The site on this bacterial toxin posed a problem of mixed chemistry. Its strands, loops and helices placed hydrocarbon side chains among charged and polar groups, and a binder that covers such a surface must replace the hydrogen bonds those groups would otherwise make with water. The binder was a 123-residue nanobody, and its three variable loops are called CDR1, CDR2 and CDR3. All structures were predicted, and every verdict on binding was computed from them rather than measured. Residues are numbered sequentially along each chain, not by an antibody scheme.

The target sequence was: MSEFDWNDEKNLFLEKTRGIGFEDVVFHIHNGDVLDVIRHPDKDRYPNQNIIILNVEGYVYLVPYVKEKGTRFLKTIIPSRKATREYLA

The starting nanobody was: QVQLVESGGGLAKPGGSLRLSCVATGTSFTILNAGWYRQAPGKDRELVAEITRSGDANYADSVKGRFTISRDDAKNAVYLQMSDLKSEDTAVYYCNIWARVRSGSGTSNRDYWGQGTRVTVSS

Predicted starting complex, target first:
Amino acid sequence: MSEFDWNDEKNLFLEKTRGIGFEDVVFHIHNGDVLDVIRHPDKDRYPNQNIIILNVEGYVYLVPYVKEKGTRFLKTIIPSRKATREYLA
Amino acid sequence: QVQLVESGGGLAKPGGSLRLSCVATGTSFTILNAGWYRQAPGKDRELVAEITRSGDANYADSVKGRFTISRDDAKNAVYLQMSDLKSEDTAVYYCNIWARVRSGSGTSNRDYWGQGTRVTVSS
């Protein structure tokens, strides 16, 4: 199993403002809730990022990450109504 | 679960070509993302190339224009076409697959790693 990492201050911010942090993401990944992995569509600004398409109890979150020496460094957690409709409708 | 079999490694001369293959076998799985990593003695394992389910690929700067990753979902296979090989490409190459696996107890997302195939580039 590959390891995950993240910025601790970003994690606290996400927990406070969105009610979800990177530990929740890892829990759902281990629970088999990854629906897809896509390349970040803004390849100019984010040339090395992929996005995990994650199902969190019926709602889809986008989790951009970069690979660092085999570790997935998680960047943020974005709720997505569009992806929810596309993947769970 | 899922088992990976790598092949295609070996000895090549500078400027030569090799094609690595990684075939995944098992029941009830979908490859979400796949890639090739390499590790030379005394160095950290590094990403060489990765490819998403839609076919979008990403490459390490050191191999761009020389290597091409591809996948064949009908065969559950991932390939690395290596061209214009250099001595710096000498390493053990590992296939990595991140899969959604369905079993009797539910669904999981799991990384699978091959055992490695050695590529040696020498004059």
């Amino acid at each position: 199993m590959s390891e995950f990492d993240w910025n601790d201050e970003k994690n606290l911010f996400l927990e406070k403002t969105r009610g979800i942090g990177f530990e929740d993401v890892v829990f759902h990944i281990h629970n088999g809730d990854v629906l897809d992995v896509i390349r970040h569509p803004d390849k100019d600004r984010y040339p090395n990022q992929n996005i995990i398409i994650l199902n969190v109890e019926g709602y889809v979150y986008l989790v951009p990450y970069v690979k660092e020496k085999g570790t997935r460094f998680l960047k943020t957690i974005i709720p997505s109504r569009k992806a929810t409709r596309e993947y769970l409708a | 679960q899922v088992q990976l079999v790598e092949s295609g490694g070996g000895l090549a001369k500078p400027g030569g070509s090799l094609r690595l293959s990684c075939v995944a076998t098992g029941t009830s799985f979908t490859i979400l993302n796949a890639g090739w990593y390499r590790q030379a003695p005394g160095k950290d394992r590094e990403l060489v190339a990765e490819i998403t389910r839609s076919g979008d690929a990403n490459y390490a700067d050191s191999v761009k224009g020389r290597f091409t990753i591809s996948r064949d979902d009908a065969k559950n296979a991932v390939y690395l076409q290596m061209s214009d090989l250099k001595s710096e490409d000498t390493a053990v190459y590992y296939c990595n697959i991140w899969a959604r696996v369905r079993s009797g107890s539910g669904t999981s997302n799991r990384d699978y790693w091959g055992q490695g195939t050695r590529v040696t580039v020498s004059s």

Each mutant was made from the best design up to that point, the running best, and compared with it. Replacements always refer to the binder.

Once R100I was introduced into CDR3, the binder was predicted to hold the target more loosely. The arginine had hydrogen-bonded to the backbone of target V34 and L35, whereas isoleucine only grazed them. A short hydrocarbon side chain has no donor to offer a backbone, which probably explained the loss.

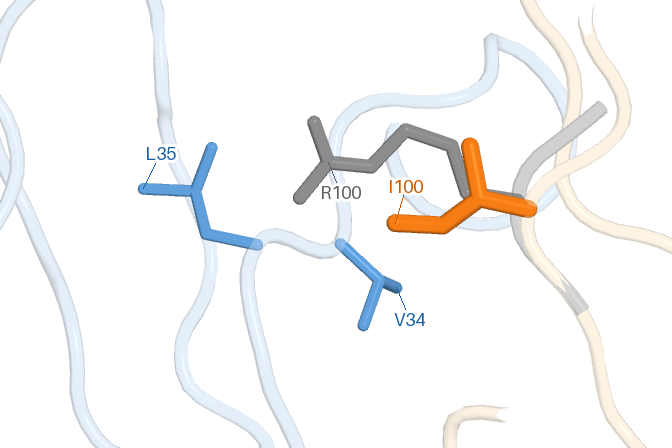
R100I beside target V34 and L35, with the old side chain in gray, the new one in orange and the target's residues in blue. These views use one predicted model apiece and draw its polar contacts as dashes; only those that persist from model to model count as bonds in the text.

The combination of L32I in CDR1 with D56N and A57S in CDR2 appeared strongly unfavorable to predicted binding. Binder L32 had rested on target V34, D56 had formed a salt bridge with target K43, and the backbone of A57 had bonded to target R39. The mutant could not be placed reliably on the target. Asparagine removed the charge needed for the salt bridge, but blame could not be assigned to one replacement.

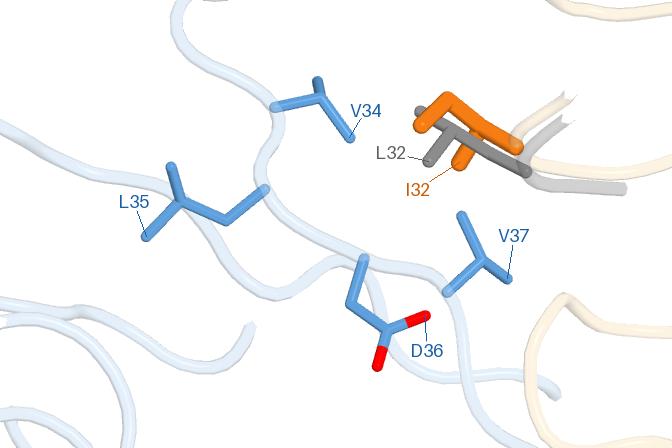
L32I with target V34, L35, D36 and V37.

The binder bearing D56Y, R100K and D111F was predicted to engage the target far less tightly than the running best, still the starting design. No dependable complex emerged. Aromatic rings had displaced the acids that paired with target K43 and, from CDR3 position 111, with target R72, while lysine offered fewer donors than arginine for the target backbone. Any of these could have contributed.

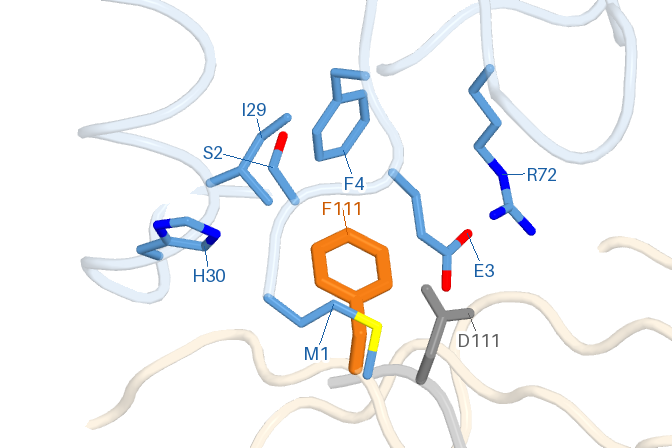
D111F with nearby target residues, including E3, F4, I29 and R72.

With D111L alone, modelled binding became far looser, and the binder's position was again uncertain. Leucine branches much as aspartate does but carries no charge, so the salt bridge to target R72 was the likely casualty.

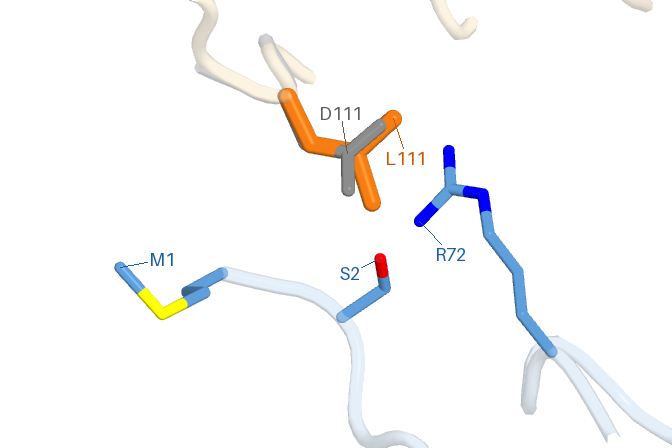
D111L laid onto the earlier design's pose, with target M1, S2 and R72.

D111V likewise seemed highly unfavorable to computed binding and gave no trustworthy pose. Since a smaller hydrocarbon fared as poorly as leucine, the need opposite target R72 appeared to be for a carboxylate rather than for a particular size.

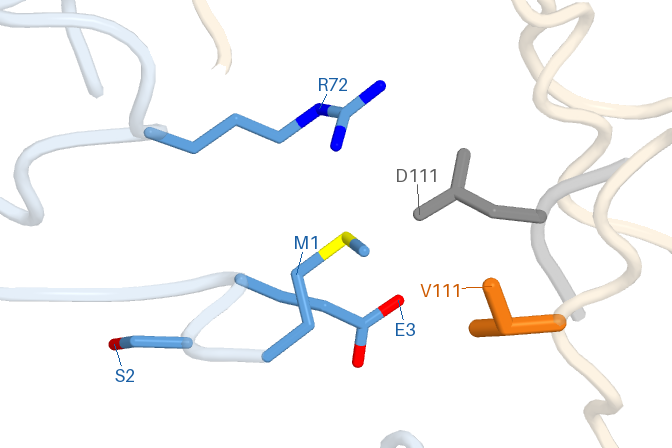
D111V with target M1, S2, E3 and R72.

A mutant carrying L32Y, D56E and N109F was expected to engage the target much less tightly than the running best. In CDR3, N109 had lain against target G32 and V34 and hydrogen-bonded to the backbone of target D33 and V34. A phenyl ring cannot imitate that amide, although the added bulk at 32 or the longer acid at 56 might also have mattered. The modelled complex was too uncertain to say.

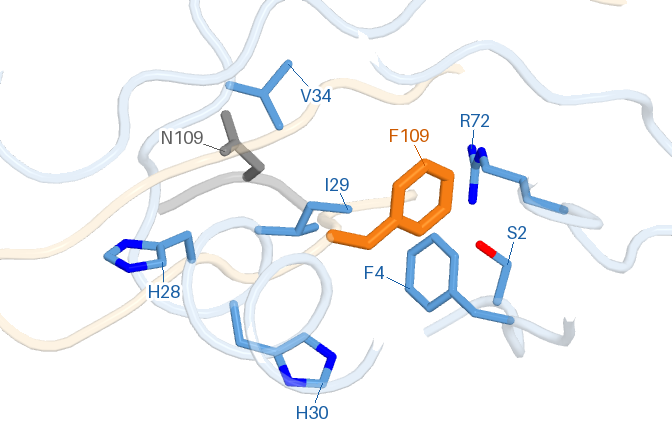
N109F laid onto the earlier design's pose, with target residues including H28, I29, H30 and V34.

Once N33D was made in CDR1, the binder was predicted to hold the target more tightly. Asparagine had simply leaned on target V37. Aspartate kept that contact, hydrogen-bonded to target Y65 and formed salt bridges with target K67 and R72. Target K67 also gave up its hydrogen bond to binder Y37, gaining contact with framework L47 and a salt bridge to E50 in CDR2. A negative charge of almost unchanged shape apparently suited this basic patch, and the mutant became the running best.

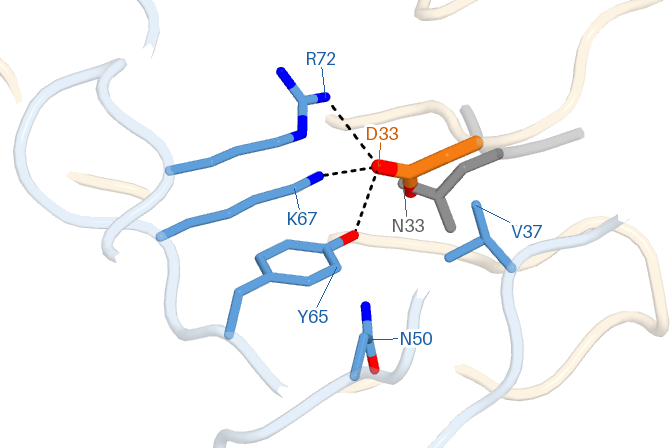
N33D with target V37, N50, Y65, K67 and R72.

Placed in this new running best, A34T, R100K and N109H together appeared unfavorable to predicted binding. Position 34 in CDR1 brushed target K67 both before and after. Lysine lost the arginine's bonds to the backbone of target V34 and L35, and histidine kept the bond to target V34 but not those to target I29 and D33. Retaining charge or polarity was seemingly not enough where donor geometry mattered, though the effects were not separated.

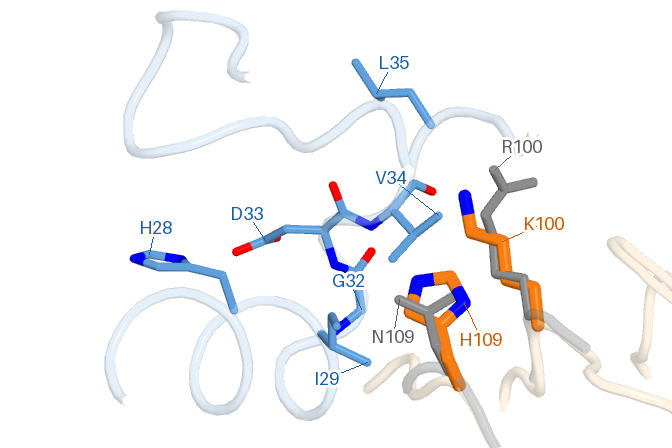
N109H and R100K with target H28, I29, G32, D33, V34 and L35.

The binder bearing L32I, D56S and N58P engaged the target, in the model, far less tightly than the running best. Isoleucine extended its contact from target V34 to D36 and V37, and serine stayed against target R39. Proline, however, forfeited the hydrogen bonds that N58 in CDR2 had made to target R39 and N48. Binder A57 lost its backbone bond to R39, and the salt bridges from binder D33 to target R72 and from binder E50 to target K67 disappeared. A rigid proline may have disturbed the loop, and the new contacts evidently did not compensate.

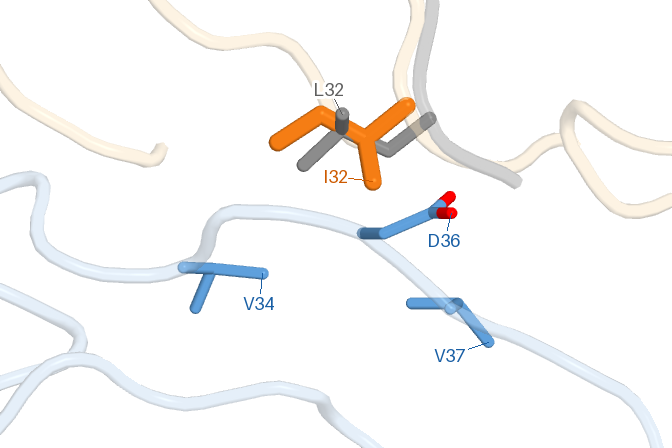
L32I with target V34, D36 and V37.

When S54R was introduced into CDR2 on its own, predicted binding became far looser. The serine had made no lasting contact with the target, and the arginine mutant had no reliable placement, so the contacts did not explain the result.

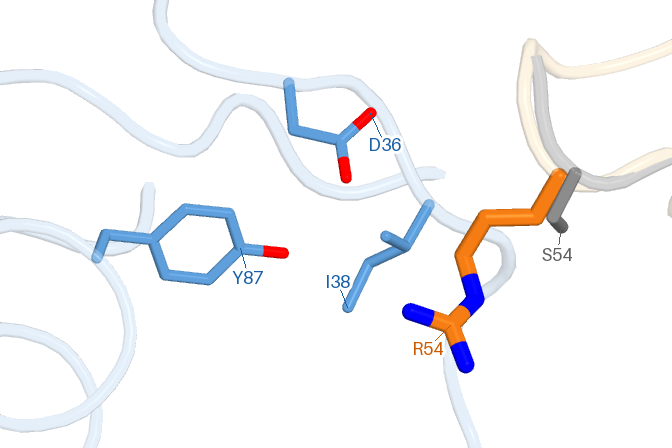
S54R laid onto the earlier design's pose, with target D36, I38 and Y87.

The pair D33I and E50A seemed unfavorable to modelled binding. Isoleucine touched target V37 and N50 but lost the polar links to target Y65, K67 and R72, while alanine gave up the glutamate's bonds to target N50 and K67. Binder N96 and D111 took over as partners of K67, perhaps cushioning the removal of both acids from the basic patch.

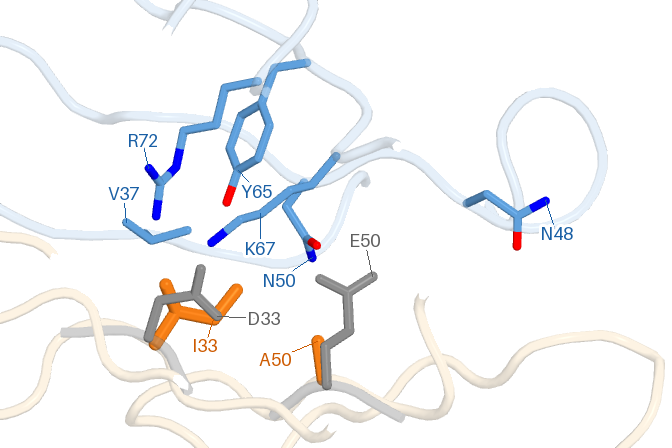
D33I and E50A with target V37, N48, N50, Y65, K67 and R72.

The binder bearing N58D was predicted to engage the target far less tightly than the running best. Aspartate gained a salt bridge with target R39, but the amide's hydrogen bonds to R39 and target N48 were lost, as were the backbone bonds from binder A57 to R39 and from binder N109 to target I29. Asparagine both donates and accepts hydrogen bonds, and that versatility seemed worth more here than a complementary charge.

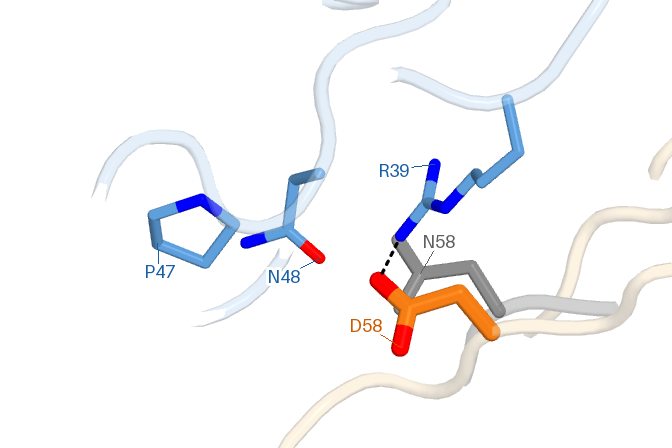
N58D with target R39, P47 and N48.

With D33I and T52I in place, computed binding was far looser. Isoleucine 33 only skimmed target V37, N50 and Y65, and binder E50 lost its salt bridge to target K67. Isoleucine 52, in CDR2, lay against target I38 and R39 as threonine had. The weakened pairing with the basic patch was a plausible cause, though a cost from the larger residue at 52 could not be excluded.

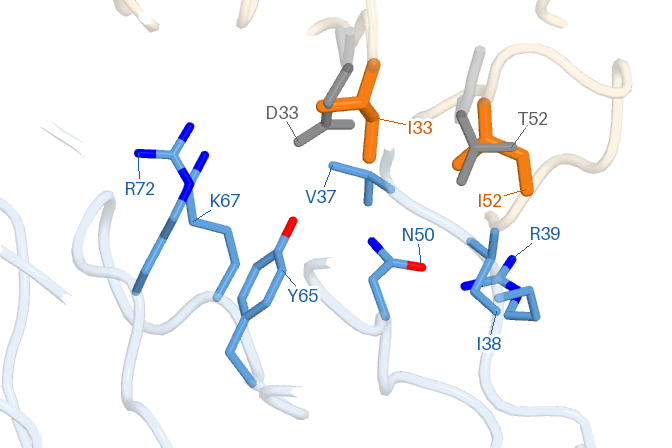
T52I and D33I with target V37, I38, R39, N50, Y65, K67 and R72.

T52K alone appeared strongly unfavorable to predicted binding, leaving the binder without a well-defined position. Where threonine had fitted against target I38 and R39, a long cation may have been both crowded and repelled by the arginine.

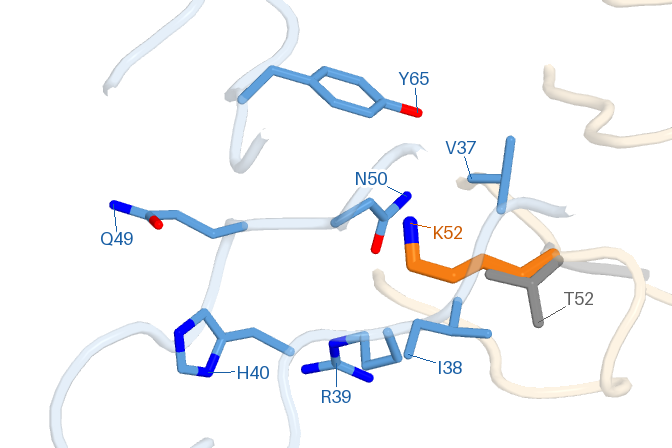
T52K laid onto the earlier design's pose, with target residues including V37, I38, R39 and N50.

The binder bearing W98F and R110A, both in CDR3, was expected to engage the target more tightly than the running best. Phenylalanine retained the tryptophan's contacts with target I29, V34, V37 and R72 but no longer reached target F4 or I52. Position 110 had no persistent contact in either form. The smaller ring may have fitted more easily, or removing a cation may have helped near a basic surface, but the contacts did not account for the gain. Both replacements were carried forward.

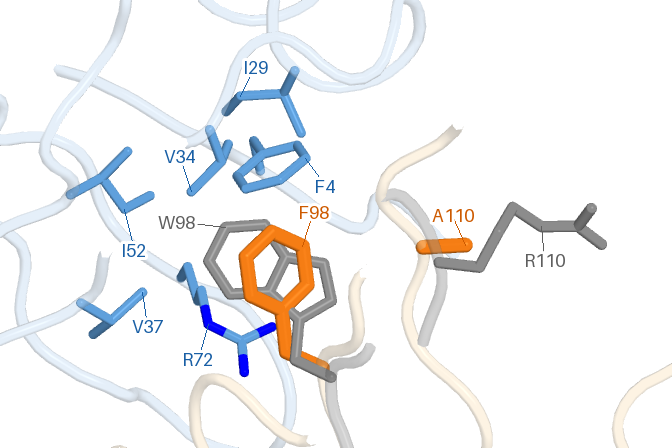
W98F and R110A with target F4, I29, V34, V37, I52 and R72.

Once N109T was added to that design, the binder was predicted to hold the target more loosely. Threonine hydrogen-bonded to the backbone of target I29 instead of that of target D33 and V34, and binder T107 took up the contact with target G32. The shorter side chain probably could not span the loop as the amide had.

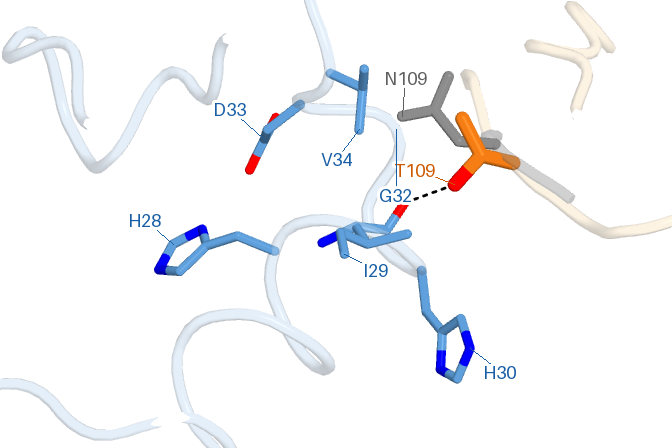
N109T with target H28, I29, H30, G32, D33 and V34.

N109W also seemed unfavorable to modelled binding. Tryptophan touched target I29 and bonded to its backbone but let go of target G32, D33 and V34. Small and large substitutes had thus surrendered the same backbone bonds, suggesting that these were what made asparagine valuable.

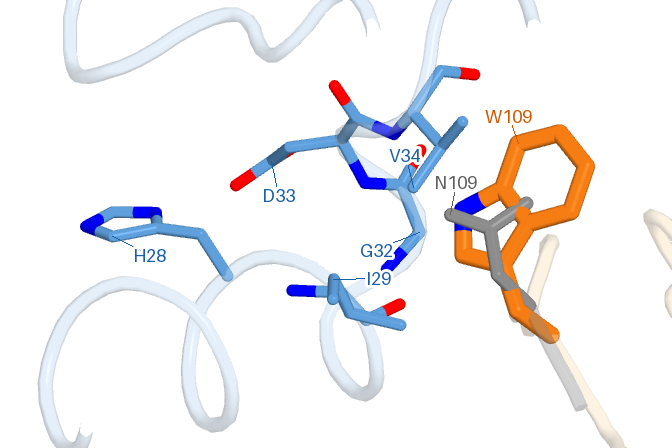
N109W with target H28, I29, G32, D33 and V34.

A mutant combining D56S, R102Y and N109T was predicted to engage the target far less tightly than the running best. Threonine again shifted its bonding to target I29, and position 102 in CDR3 remained without a stable contact. Serine lost the salt bridge to target K43 and scarcely met target R39, which binder T52 also released. The decline exceeded that of N109T alone, hinting at a role for D56 without isolating it.

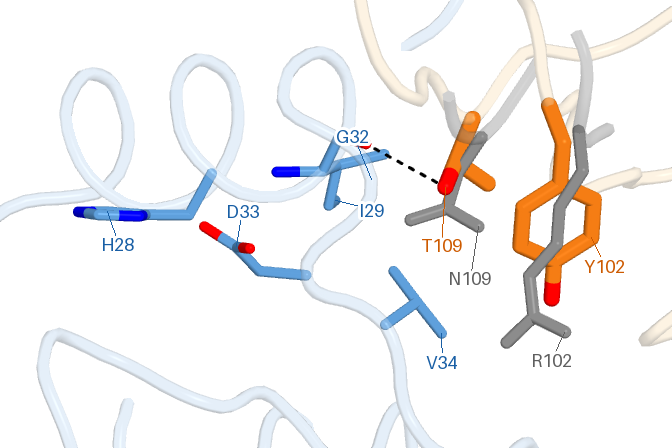
N109T and R102Y with target H28, I29, G32, D33 and V34.

Once F29L, T52V and S54R were introduced together, the binder was predicted to hold the target more tightly. Position 29 in CDR1 made no regular contact before or after. Valine, similar to threonine in shape but nonpolar, added target V37 and N50 to the contacts with I38 and R39. Arginine 54 lay against target I38, formed a salt bridge with target D36 and paired its backbone with that of target V37 and R39. Binder R53 also met D36 and bonded to the V37 backbone, while binder D33 and D56 lost their packing against V37 and R39, respectively. CDR2 thus appeared to have settled along the target strand. Because S54R alone had fared so poorly in an earlier background, its fit presumably depended on other replacements, with nearby V52 a plausible partner. All three were kept.

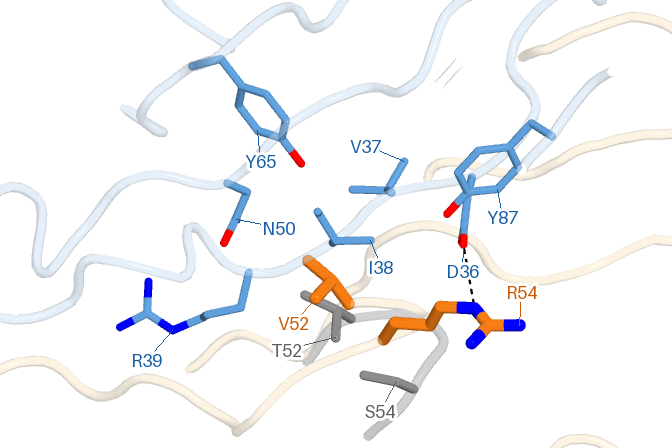
T52V and S54R with target D36, V37, I38, R39, N50, Y65 and Y87.

This mutant was the best design overall. It carried F29L, N33D, T52V, S54R, W98F and R110A, its interface was modelled with confidence, and its predicted binding was far stronger than that of the start.

Its sequence was: QVQLVESGGGLAKPGGSLRLSCVATGTSLTILDAGWYRQAPGKDRELVAEIVRRGDANYADSVKGRFTISRDDAKNAVYLQMSDLKSEDTAVYYCNIFARVRSGSGTSNADYWGQGTRVTVSS

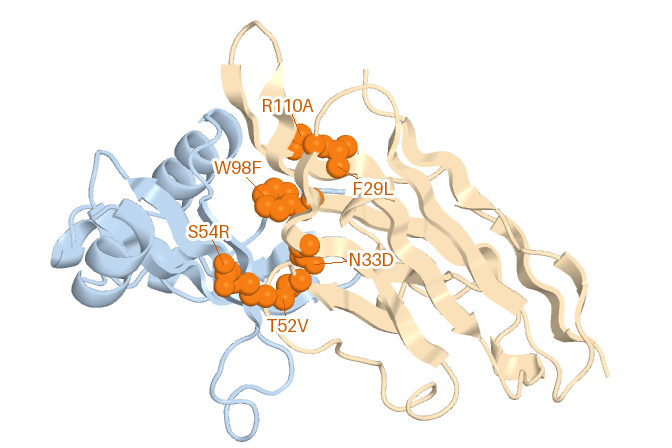
The whole final complex, with the target in pale blue, the binder in pale orange and the side chains that differ from the start as orange spheres.

Taken together, the predictions favored acids at binder positions 33 and 111 facing the basic patch of target K67 and R72, supported by E50 and, opposite target K43, by D56, although these last two were never changed alone. They favored R100 and N109 as hydrogen-bond partners for the target backbone from D33 to L35, and a neutral amide at 58 between target R39 and N48. Hydrophobic contact around target I29, V34 and V37 came from binder L32 and an aromatic ring at 98. Along the strand from target D36 to R39, the preferred arrangement was a compact valine at 52 with arginines at 53 and 54, where R54 was favorable only in combination. The models argued against trading the interfacial acids or backbone-binding side chains for hydrocarbons, against lysine at 52, and against assuming that a new salt bridge, as at 58, would repay the hydrogen bonds it displaced.